Mutations in an antibody Fv designed against a bacterial YdhG-like protein

The target is a bacterial YdhG-like domain-containing protein.

Target sequence: MNQSNFQIIFNQLRTFLKKHENELIVKTDSEATYYLDSERVFQKNNKPYFFGSVSIKKNYVSYYLMPVYVFPELLDHISPELKKRMQGKSCFNFKTNDEELFEELGELTDQSFERFKKEGMI

Starting Fv, numbered sequentially along each chain: VH: QVQLQQSGPRLVRPSQTLSLTCAISGDSGDSQYQWESWIRQSPSRGLEWLGRTLYVRQSRNDYAVSVKSRITVNPDTSRNQFTLQLNSVTPEDTALYYCARIDYYPPEDYHETEYWGQGTLVTVSS VL: QSALTQPASVSGSPGQSITISCTGTSSIDIENHQVSWYQQHPDKAPKVLLYETSKRASGVSSRFSGSKSGNTASLTISGLQAEDQADYHCSSSIDGRYLVFGGGTKLTVL

Co-folded model of the target and the binder:
Amino acid sequence: MNQSNFQIIFNQLRTFLKKHENELIVKTDSEATYYLDSERVFQKNNKPYFFGSVSIKKNYVSYYLMPVYVFPELLDHISPELKKRMQGKSCFNFKTNDEELFEELGELTDQSFERFKKEGMI
Amino acid sequence: QVQLQQSGPRLVRPSQTLSLTCAISGDSGDSQYQWESWIRQSPSRGLEWLGRTLYVRQSRNDYAVSVKSRITVNPDTSRNQFTLQLNSVTPEDTALYYCARIDYYPPEDYHETEYWGQGTLVTVSS
Amino acid sequence: QSALTQPASVSGSPGQSITISCTGTSSIDIENHQVSWYQQHPDKAPKVLLYETSKRASGVSSRFSGSKSGNTASLTISGLQAEDQADYHCSSSIDGRYLVFGGGTKLTVL
């Protein structure tokens, strides 16, 4: 029951990341995880910069957006309701479909993508 | 395991620049984001966060308002170290200075590891 | 003066549990931000015990736990031991960017 609902949530949230895939690297694309890296690498260990991912977890669909970890001012104008879905500094957790919050997260994702481009991280 | 070793002068004259270095040894493994910070401690103010930098292609810096006009924190990845510069010091800057580093790991593990240097007591006086 | 309020001292006997509080001000909103806790023995650097309010750092005993209710975070030490005698500091952030520390709490184990 919750797993089929999580699949619906996952499929919708995945579209926000997929919009940008042509300028990123798809590291994982499965029924349960969609994971994007940048083409740019951290010179110290030659690993690509992580951009964002969405994954079905036991209790949530978890959406990771790394630009807000690096540039937390991206969060200055998000709604209190979206802020409440955060765990830690870069993860948003969802149990239910909320179209208004998902539209807001999609806009945050676009702003986040543009910020990483501006900063040379994409 | 990562270790931080601090170096720099222990006495600085007023109006001069305080410069401290934090050398990093050990292996962070697959950490993708690393925050490098400076904190100081005095009896009158306790622990005071001064600022941080994130080593990326273009550095990200955040500085405490109280020192923002005088501070620079710089990574030096070619020497595996990072530095603090605090300009125009006064006796109010006398403190025990610490460097610290937070390593972030990919989201499947969701963890940060935090390391601190041993501390350097810096006295600012004539 | 500290942006976060901690009691100056607390005490307990071996085997007891104690709690140290960390309360934000109207300008420092702990309710919506994560809290870290540090242990500091004399002449040593702080050591992180907890981050993200309740996550234990690697190697930290399960005797240390953290929670948050409203604008107050709590560090609880169960099964108090003599080596727990130290200073304890909380920290949190302003707007997710700038860290602030509490004034610290001296724990005495009698």

All structures and outcomes here are computational predictions, and none has been tested by experiment.

The first variant has valine in place of VH Arg57 and leucine in place of VH Ile102. It is predicted to perform better against the target than the starting design, and becomes the running best. In CDR-H2, VH Arg57 rests on target Gly120 but lies near the positive charge of target Arg40. Valine keeps the contact without the charge, which plausibly relieves a repulsion. VH Leu102, in CDR-H3, only grazes target Tyr69, though its share of the gain is unknown.

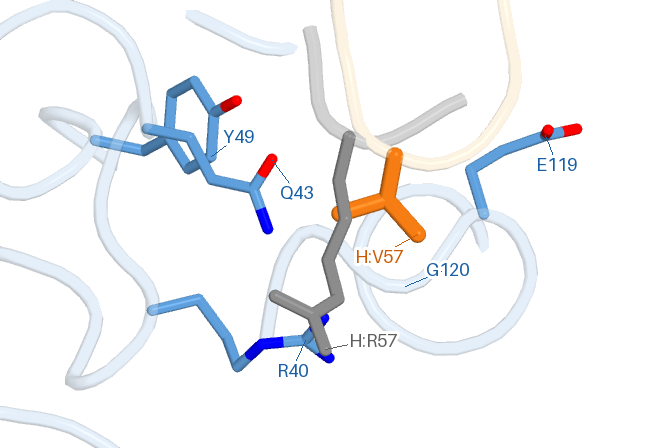
Valine (orange) in place of VH Arg57 (gray), with target residues in blue, including Arg40 and Gly120. These views use one predicted model apiece and draw its polar contacts as dashes; the text follows the consensus of the predictions, so the two can differ.

With tryptophan in place of VH Pro106 and tyrosine in place of VL Arg97, the Fv is a much weaker predicted binder than the running best. The CDR-H3 proline sits against target Phe50 and Met66, whereas tryptophan finds no lasting contact. The CDR-L3 tyrosine keeps arginine's contact with target Pro72, adds one with Glu73 and hydrogen bonds to Asp76, apparently without compensating. Neither mutation is kept.

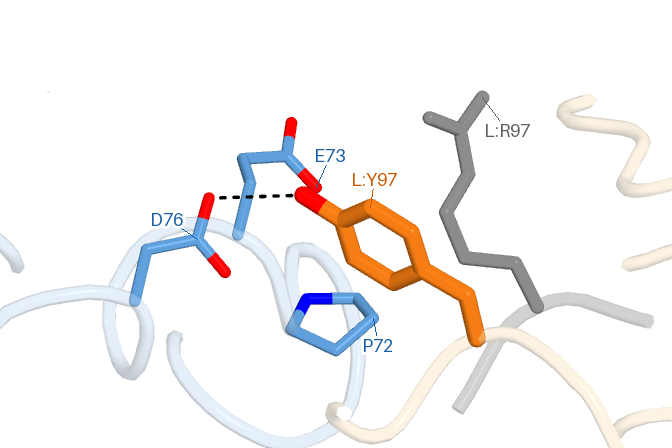
Tyrosine in place of VL Arg97, with target Pro72, Glu73 and Asp76.

Tryptophan in place of VH Tyr55, together with tyrosine in place of VH Leu102, reduces modelled target engagement relative to the running best. VH Tyr55 lies against target Phe42 and Lys44, and the larger tryptophan holds neither, perhaps for lack of room. VH position 102 stays at the fringe of target Tyr69. Both mutations are dropped.

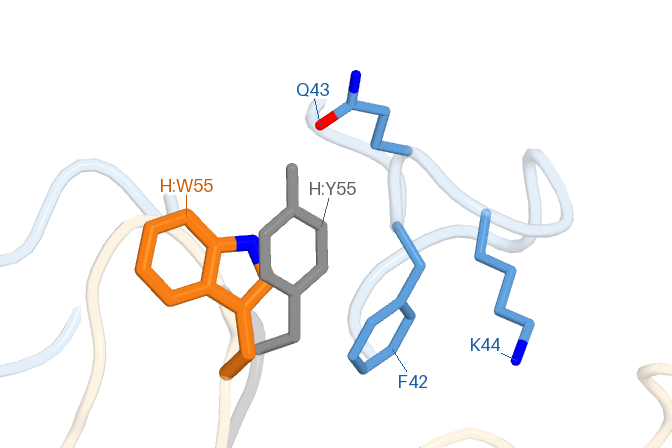
Tryptophan in place of VH Tyr55, with target Phe42, Gln43 and Lys44.

With histidine in place of VH Leu54 and proline in place of VH Leu102, predicted binding is sharply down, and the running best stands. Histidine meets target Val70 as leucine does, and VH position 102 remains marginal, so the local contacts do not explain the drop. Further away, CDR-H1 loses some contacts with target Phe42 and Lys47.

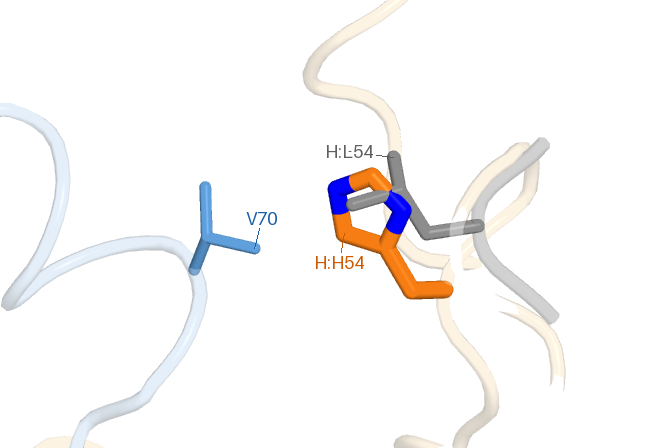
Histidine in place of VH Leu54, with target Val70.

Asparagine in place of VH Gln58 and aspartate in place of VH Tyr110 are together predicted to strengthen binding, and both join the running best. Where the glutamine simply leans on target Glu119, the shorter asparagine hydrogen bonds to it. In CDR-H3, aspartate gives up tyrosine's contact with target Cys91 but stays against target Tyr64 and gains a hydrogen bond there, as suits a carboxylate beside a hydroxyl. Either new bond could account for the improvement.

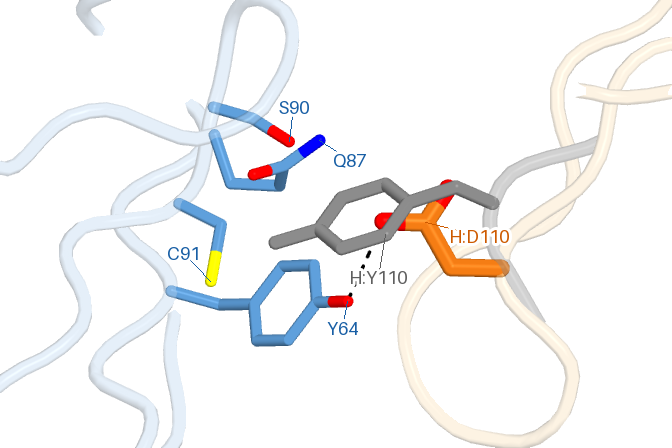
Aspartate in place of VH Tyr110, with target Tyr64, Gln87, Ser90 and Cys91.

Putting tryptophan in place of VH Pro106 and asparagine in place of VL Arg97 greatly lowers predicted affinity, and neither is kept. Tryptophan reaches target Phe50 and Tyr64 but misses Met66, while asparagine forfeits arginine's salt bridge with target Asp76. Both variants with VH Trp106 fare badly, suggesting that the compact, rigid proline matters, although both also remove VL Arg97.

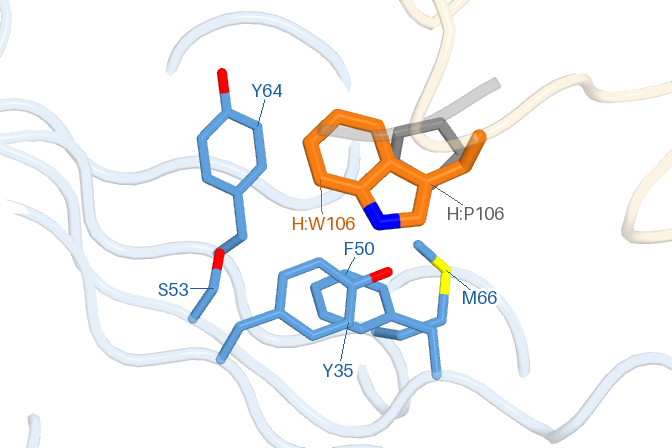
Tryptophan in place of VH Pro106, with target Phe50, Tyr64 and Met66.

A variant with glycine in place of VH Ser31 and arginine in place of VH Gln34 is predicted to perform worse than the running best, and is set aside. These CDR-H1 mutations cost the serine's backbone hydrogen bond to target Asn45, along with the glutamine's contact with target Phe42 and hydrogen bond to Lys44. An amide can accept a hydrogen bond from lysine, whereas arginine would tend to repel it.

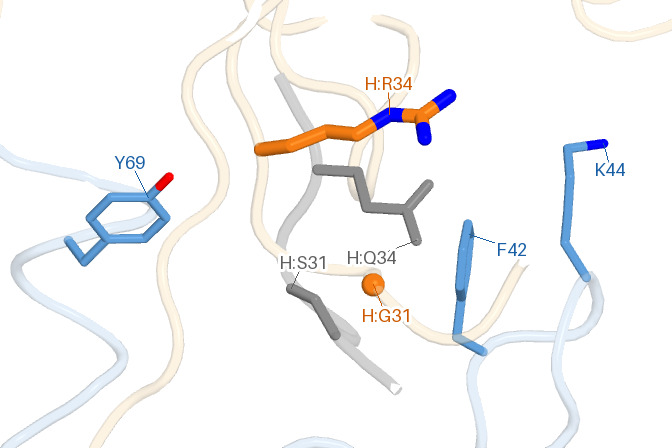
Arginine in place of VH Gln34 and glycine in place of VH Ser31, with target Phe42, Lys44 and Tyr69.

With leucine in place of VH Tyr55 and glutamate in place of VL Asn32, the Fv is a stronger predicted binder, and becomes the running best. By this stage the tyrosine only skims target Phe42, Gln43 and Tyr49. Leucine settles against the Phe42 ring, and its neighbours VH Val56 and Val57 gain contacts with target Val70 and Met121 respectively. A smaller side chain may let CDR-H2 sit closer. VL position 32, in CDR-L1, has no stable contact before or after, but an indirect effect is possible.

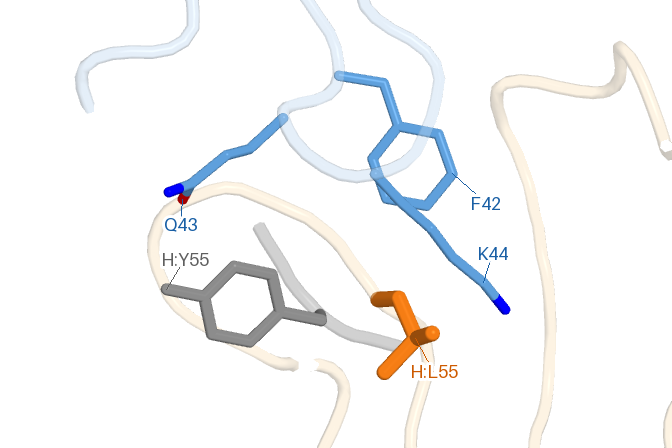
Leucine in place of VH Tyr55, with target Phe42, Gln43 and Lys44.

Tyrosine in place of VH Asp30, together with leucine in place of VH Val57, greatly reduces modelled engagement, so the running best is unchanged. The aspartate forms a salt bridge with target Lys47 that a neutral ring cannot replace. The valine fits against target Gly120 and Met121, which the longer leucine only brushes. Either loss could be responsible.

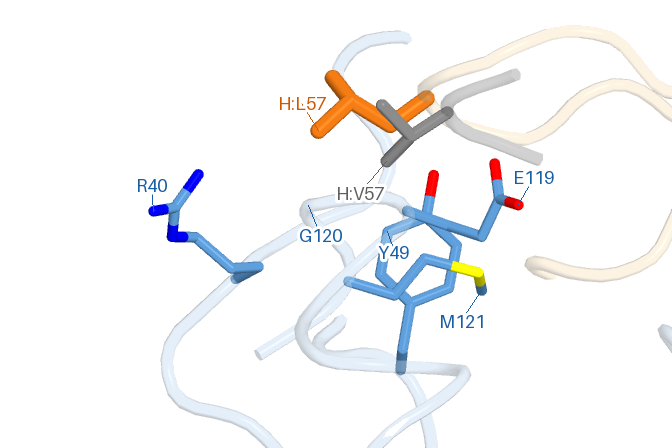
Leucine in place of VH Val57, with target Arg40, Tyr49, Gly120 and Met121.

With phenylalanine in place of VH Leu55 and serine in place of VL Glu52, predicted binding is down against the running best, and both are discarded. Phenylalanine meets target Gln43 instead of Phe42, and the neighbouring VH valines lose target Val70 and Met121, consistent with a ring seating CDR-H2 less well. In CDR-L2, the short serine also loses glutamate's contact with target Gly88.

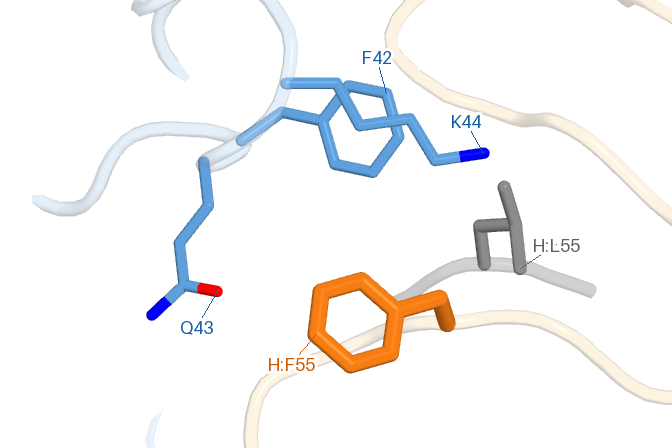
Phenylalanine in place of VH Leu55, with target Phe42, Gln43 and Lys44.

Glutamine in place of VH Leu54 and aspartate in place of VL Ser93 are together predicted to weaken binding, and are not carried forward. Locally both look favorable: glutamine stays on target Val70 and hydrogen bonds to its backbone, and aspartate turns a hydrogen bond with target Lys89 into a salt bridge. The cost may lie in burying polar groups, or in the contacts lost between VH Val57 and target Gly120 and between VH Pro106 and target Tyr64.

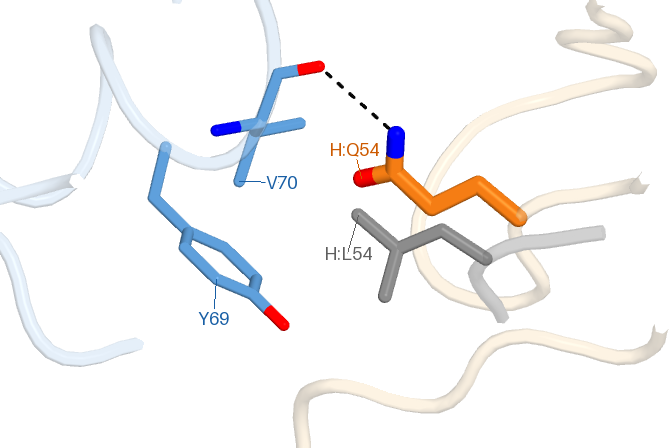
Glutamine in place of VH Leu54, with target Tyr69 and Val70.

Putting valine in place of VH Tyr33 and glutamine in place of VH Arg60 lowers predicted affinity by a wide margin, and the running best stays. The tyrosine spans target Tyr49, Met66, Tyr69 and Val70 and hydrogen bonds to the backbone of Phe50, while valine reaches only Met66 and Tyr69. Glutamine touches target Phe71 but loses arginine's salt bridge with Glu73, contact with Pro72 and hydrogen bond to the Val70 backbone. Both replacements seem too short for these roles.

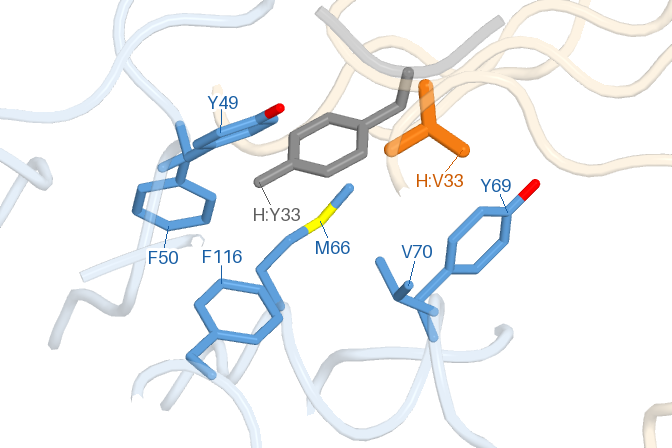
Valine in place of VH Tyr33, with target Tyr49, Phe50, Met66, Tyr69 and Val70.

A variant with asparagine in place of VH Ser31 and valine in place of VH Gln34 is predicted to perform worse than the running best, and is dropped. The backbone hydrogen bond to target Asn45 disappears, and valine holds neither target Phe42 nor Lys44. The earlier variant at these positions loses the same interactions, which points to their value without separating the two sites.

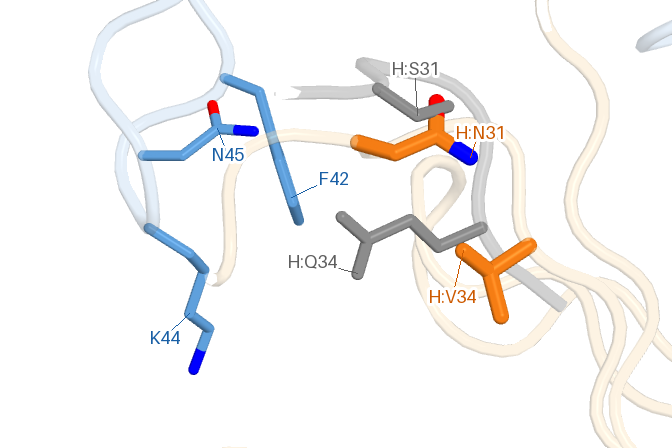
Asparagine in place of VH Ser31 and valine in place of VH Gln34, with target Phe42, Lys44 and Asn45.

Glutamine in place of VH Pro106, together with valine in place of VH Pro107, leaves modelled engagement far below the running best. Between them the prolines cover target Tyr35, Phe50, Tyr64 and Met66, and their replacements retain only a glancing contact with Tyr64. Proline rings stack well on aromatic faces and stiffen a loop, so both packing and CDR-H3 shape probably suffer. The prolines stay.

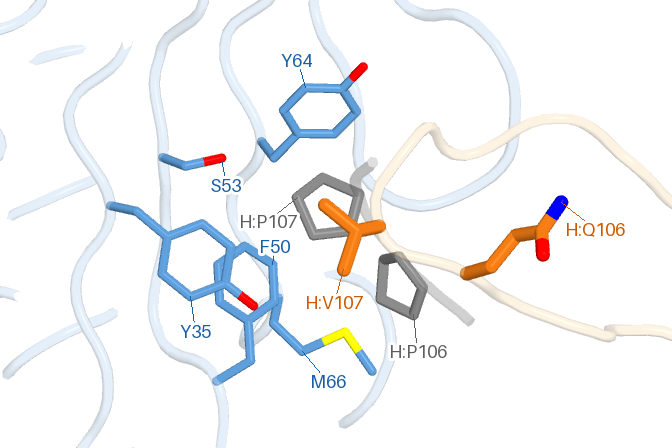
Valine in place of VH Pro107 and glutamine in place of VH Pro106, with target Tyr35, Phe50, Tyr64 and Met66.

With glycine in place of VH Ser31 and isoleucine in place of VL Gln34, predicted binding falls steeply, and neither is adopted. The mutated sites offer little explanation, since glycine keeps the backbone hydrogen bond to target Asn45 and the CDR-L1 isoleucine gains contact with target Lys89. However, VH Asp30 loses its salt bridge with target Lys47, and VH Gln32 comes away from target Phe42 and Lys47. Glycine's flexibility may loosen CDR-H1.

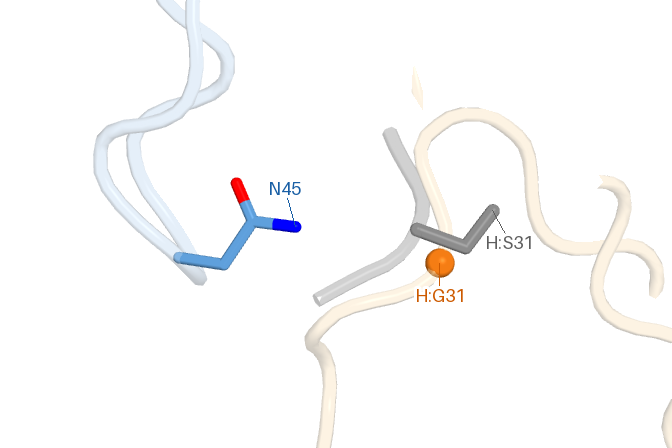
Glycine in place of VH Ser31, with target Asn45.

Methionine in place of VH Arg60 and tyrosine in place of VH Arg101 are together predicted to weaken binding greatly, so both arginines remain. The CDR-H3 tyrosine removes a positive charge near target Lys44, but any benefit is outweighed. Methionine, like glutamine before it, rests on target Phe71 and lacks the polar bonds to Glu73 and the Val70 backbone, a likely source of the loss.

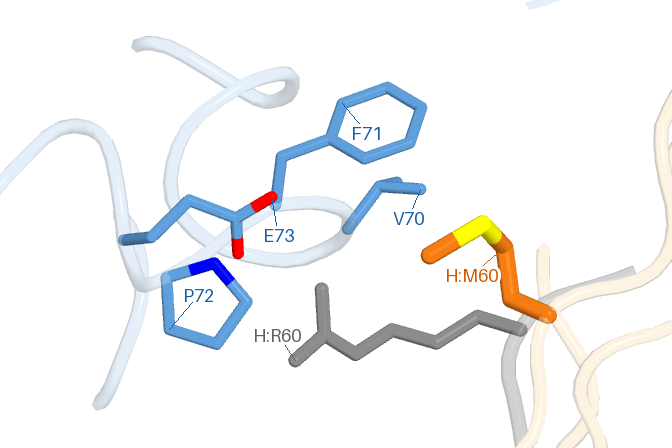
Methionine in place of VH Arg60, with target Val70, Phe71, Pro72 and Glu73.

Putting tryptophan in place of VH Asp30 and leucine in place of VH Gln32 sharply lowers predicted affinity relative to the running best, and neither is kept. Tryptophan cannot form the salt bridge with target Lys47. Leucine touches target Phe50 but gives up glutamine's contacts with Phe42, Lys47 and Tyr49 and its hydrogen bond to the Pro48 backbone. This target loop appears to prefer specific polar partners to hydrophobic bulk.

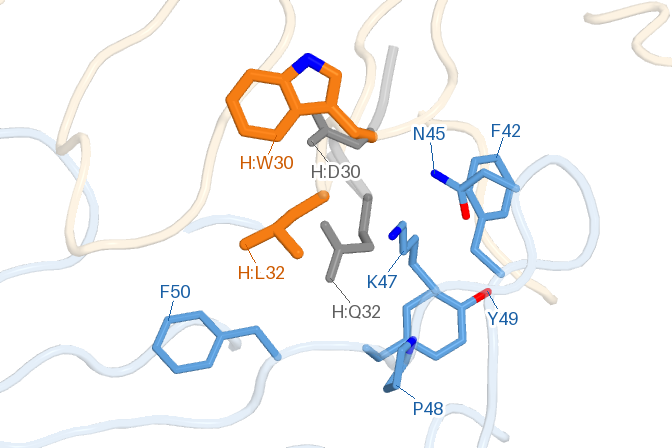
Leucine in place of VH Gln32 and tryptophan in place of VH Asp30, with target Phe42, Lys47, Pro48, Tyr49 and Phe50.

The best design overall is the eighth variant, which carries VH Leu55, Val57, Asn58, Leu102 and Asp110, plus VL Glu32. It is predicted to bind far better than the starting Fv, and its interface is modelled with confidence.

Final Fv: VH: QVQLQQSGPRLVRPSQTLSLTCAISGDSGDSQYQWESWIRQSPSRGLEWLGRTLLVVNSRNDYAVSVKSRITVNPDTSRNQFTLQLNSVTPEDTALYYCARLDYYPPEDDHETEYWGQGTLVTVSS VL: QSALTQPASVSGSPGQSITISCTGTSSIDIEEHQVSWYQQHPDKAPKVLLYETSKRASGVSSRFSGSKSGNTASLTISGLQAEDQADYHCSSSIDGRYLVFGGGTKLTVL

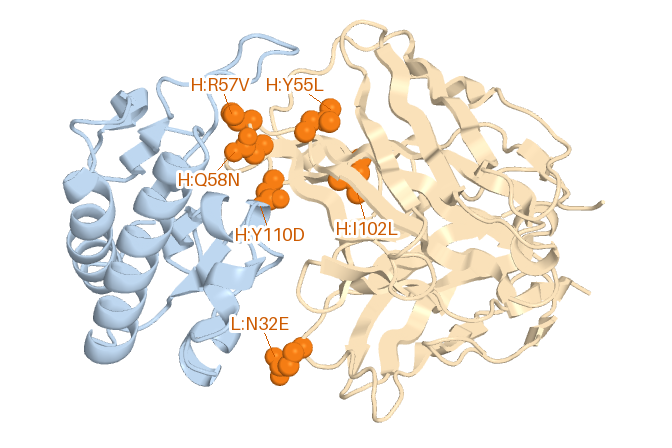
The final complex, with the target in pale blue, the Fv in pale orange and side chains that differ from the start as orange spheres.

The predictions favor a binder that covers the target's aromatic and hydrophobic surface mainly with VH, though paired mutations make each single-site preference an inference. Rings suit the patch around target Phe50, Tyr64, Met66 and Tyr69: VH Tyr33, Pro106 and Pro107, alongside the unvaried VH Trp35 and Tyr104. Modest aliphatic side chains suit VH positions 54 to 57, which face target Phe42, Val70, Gly120 and Met121.

Around that surface, the predictions favor matched polar partners. These are an acid at VH position 30 for target Lys47, arginine at VH position 60 for target Glu73, and probably arginine at VL position 97 for target Asp76. VH Ser31, Gln32 and Gln34 supply hydrogen bonds along the target loop from Lys44 to Pro48, while the short VH Asn58 and Asp110 bond to target Glu119 and Tyr64 respectively.

The predictions argue against aromatic rings at VH position 55, arginine or leucine at VH position 57, glycine at VH position 31, and replacing the CDR-H3 prolines. They also disfavor trading an established salt bridge for hydrophobic bulk, and suggest that a new local contact is worth little when it comes with a looser fit elsewhere.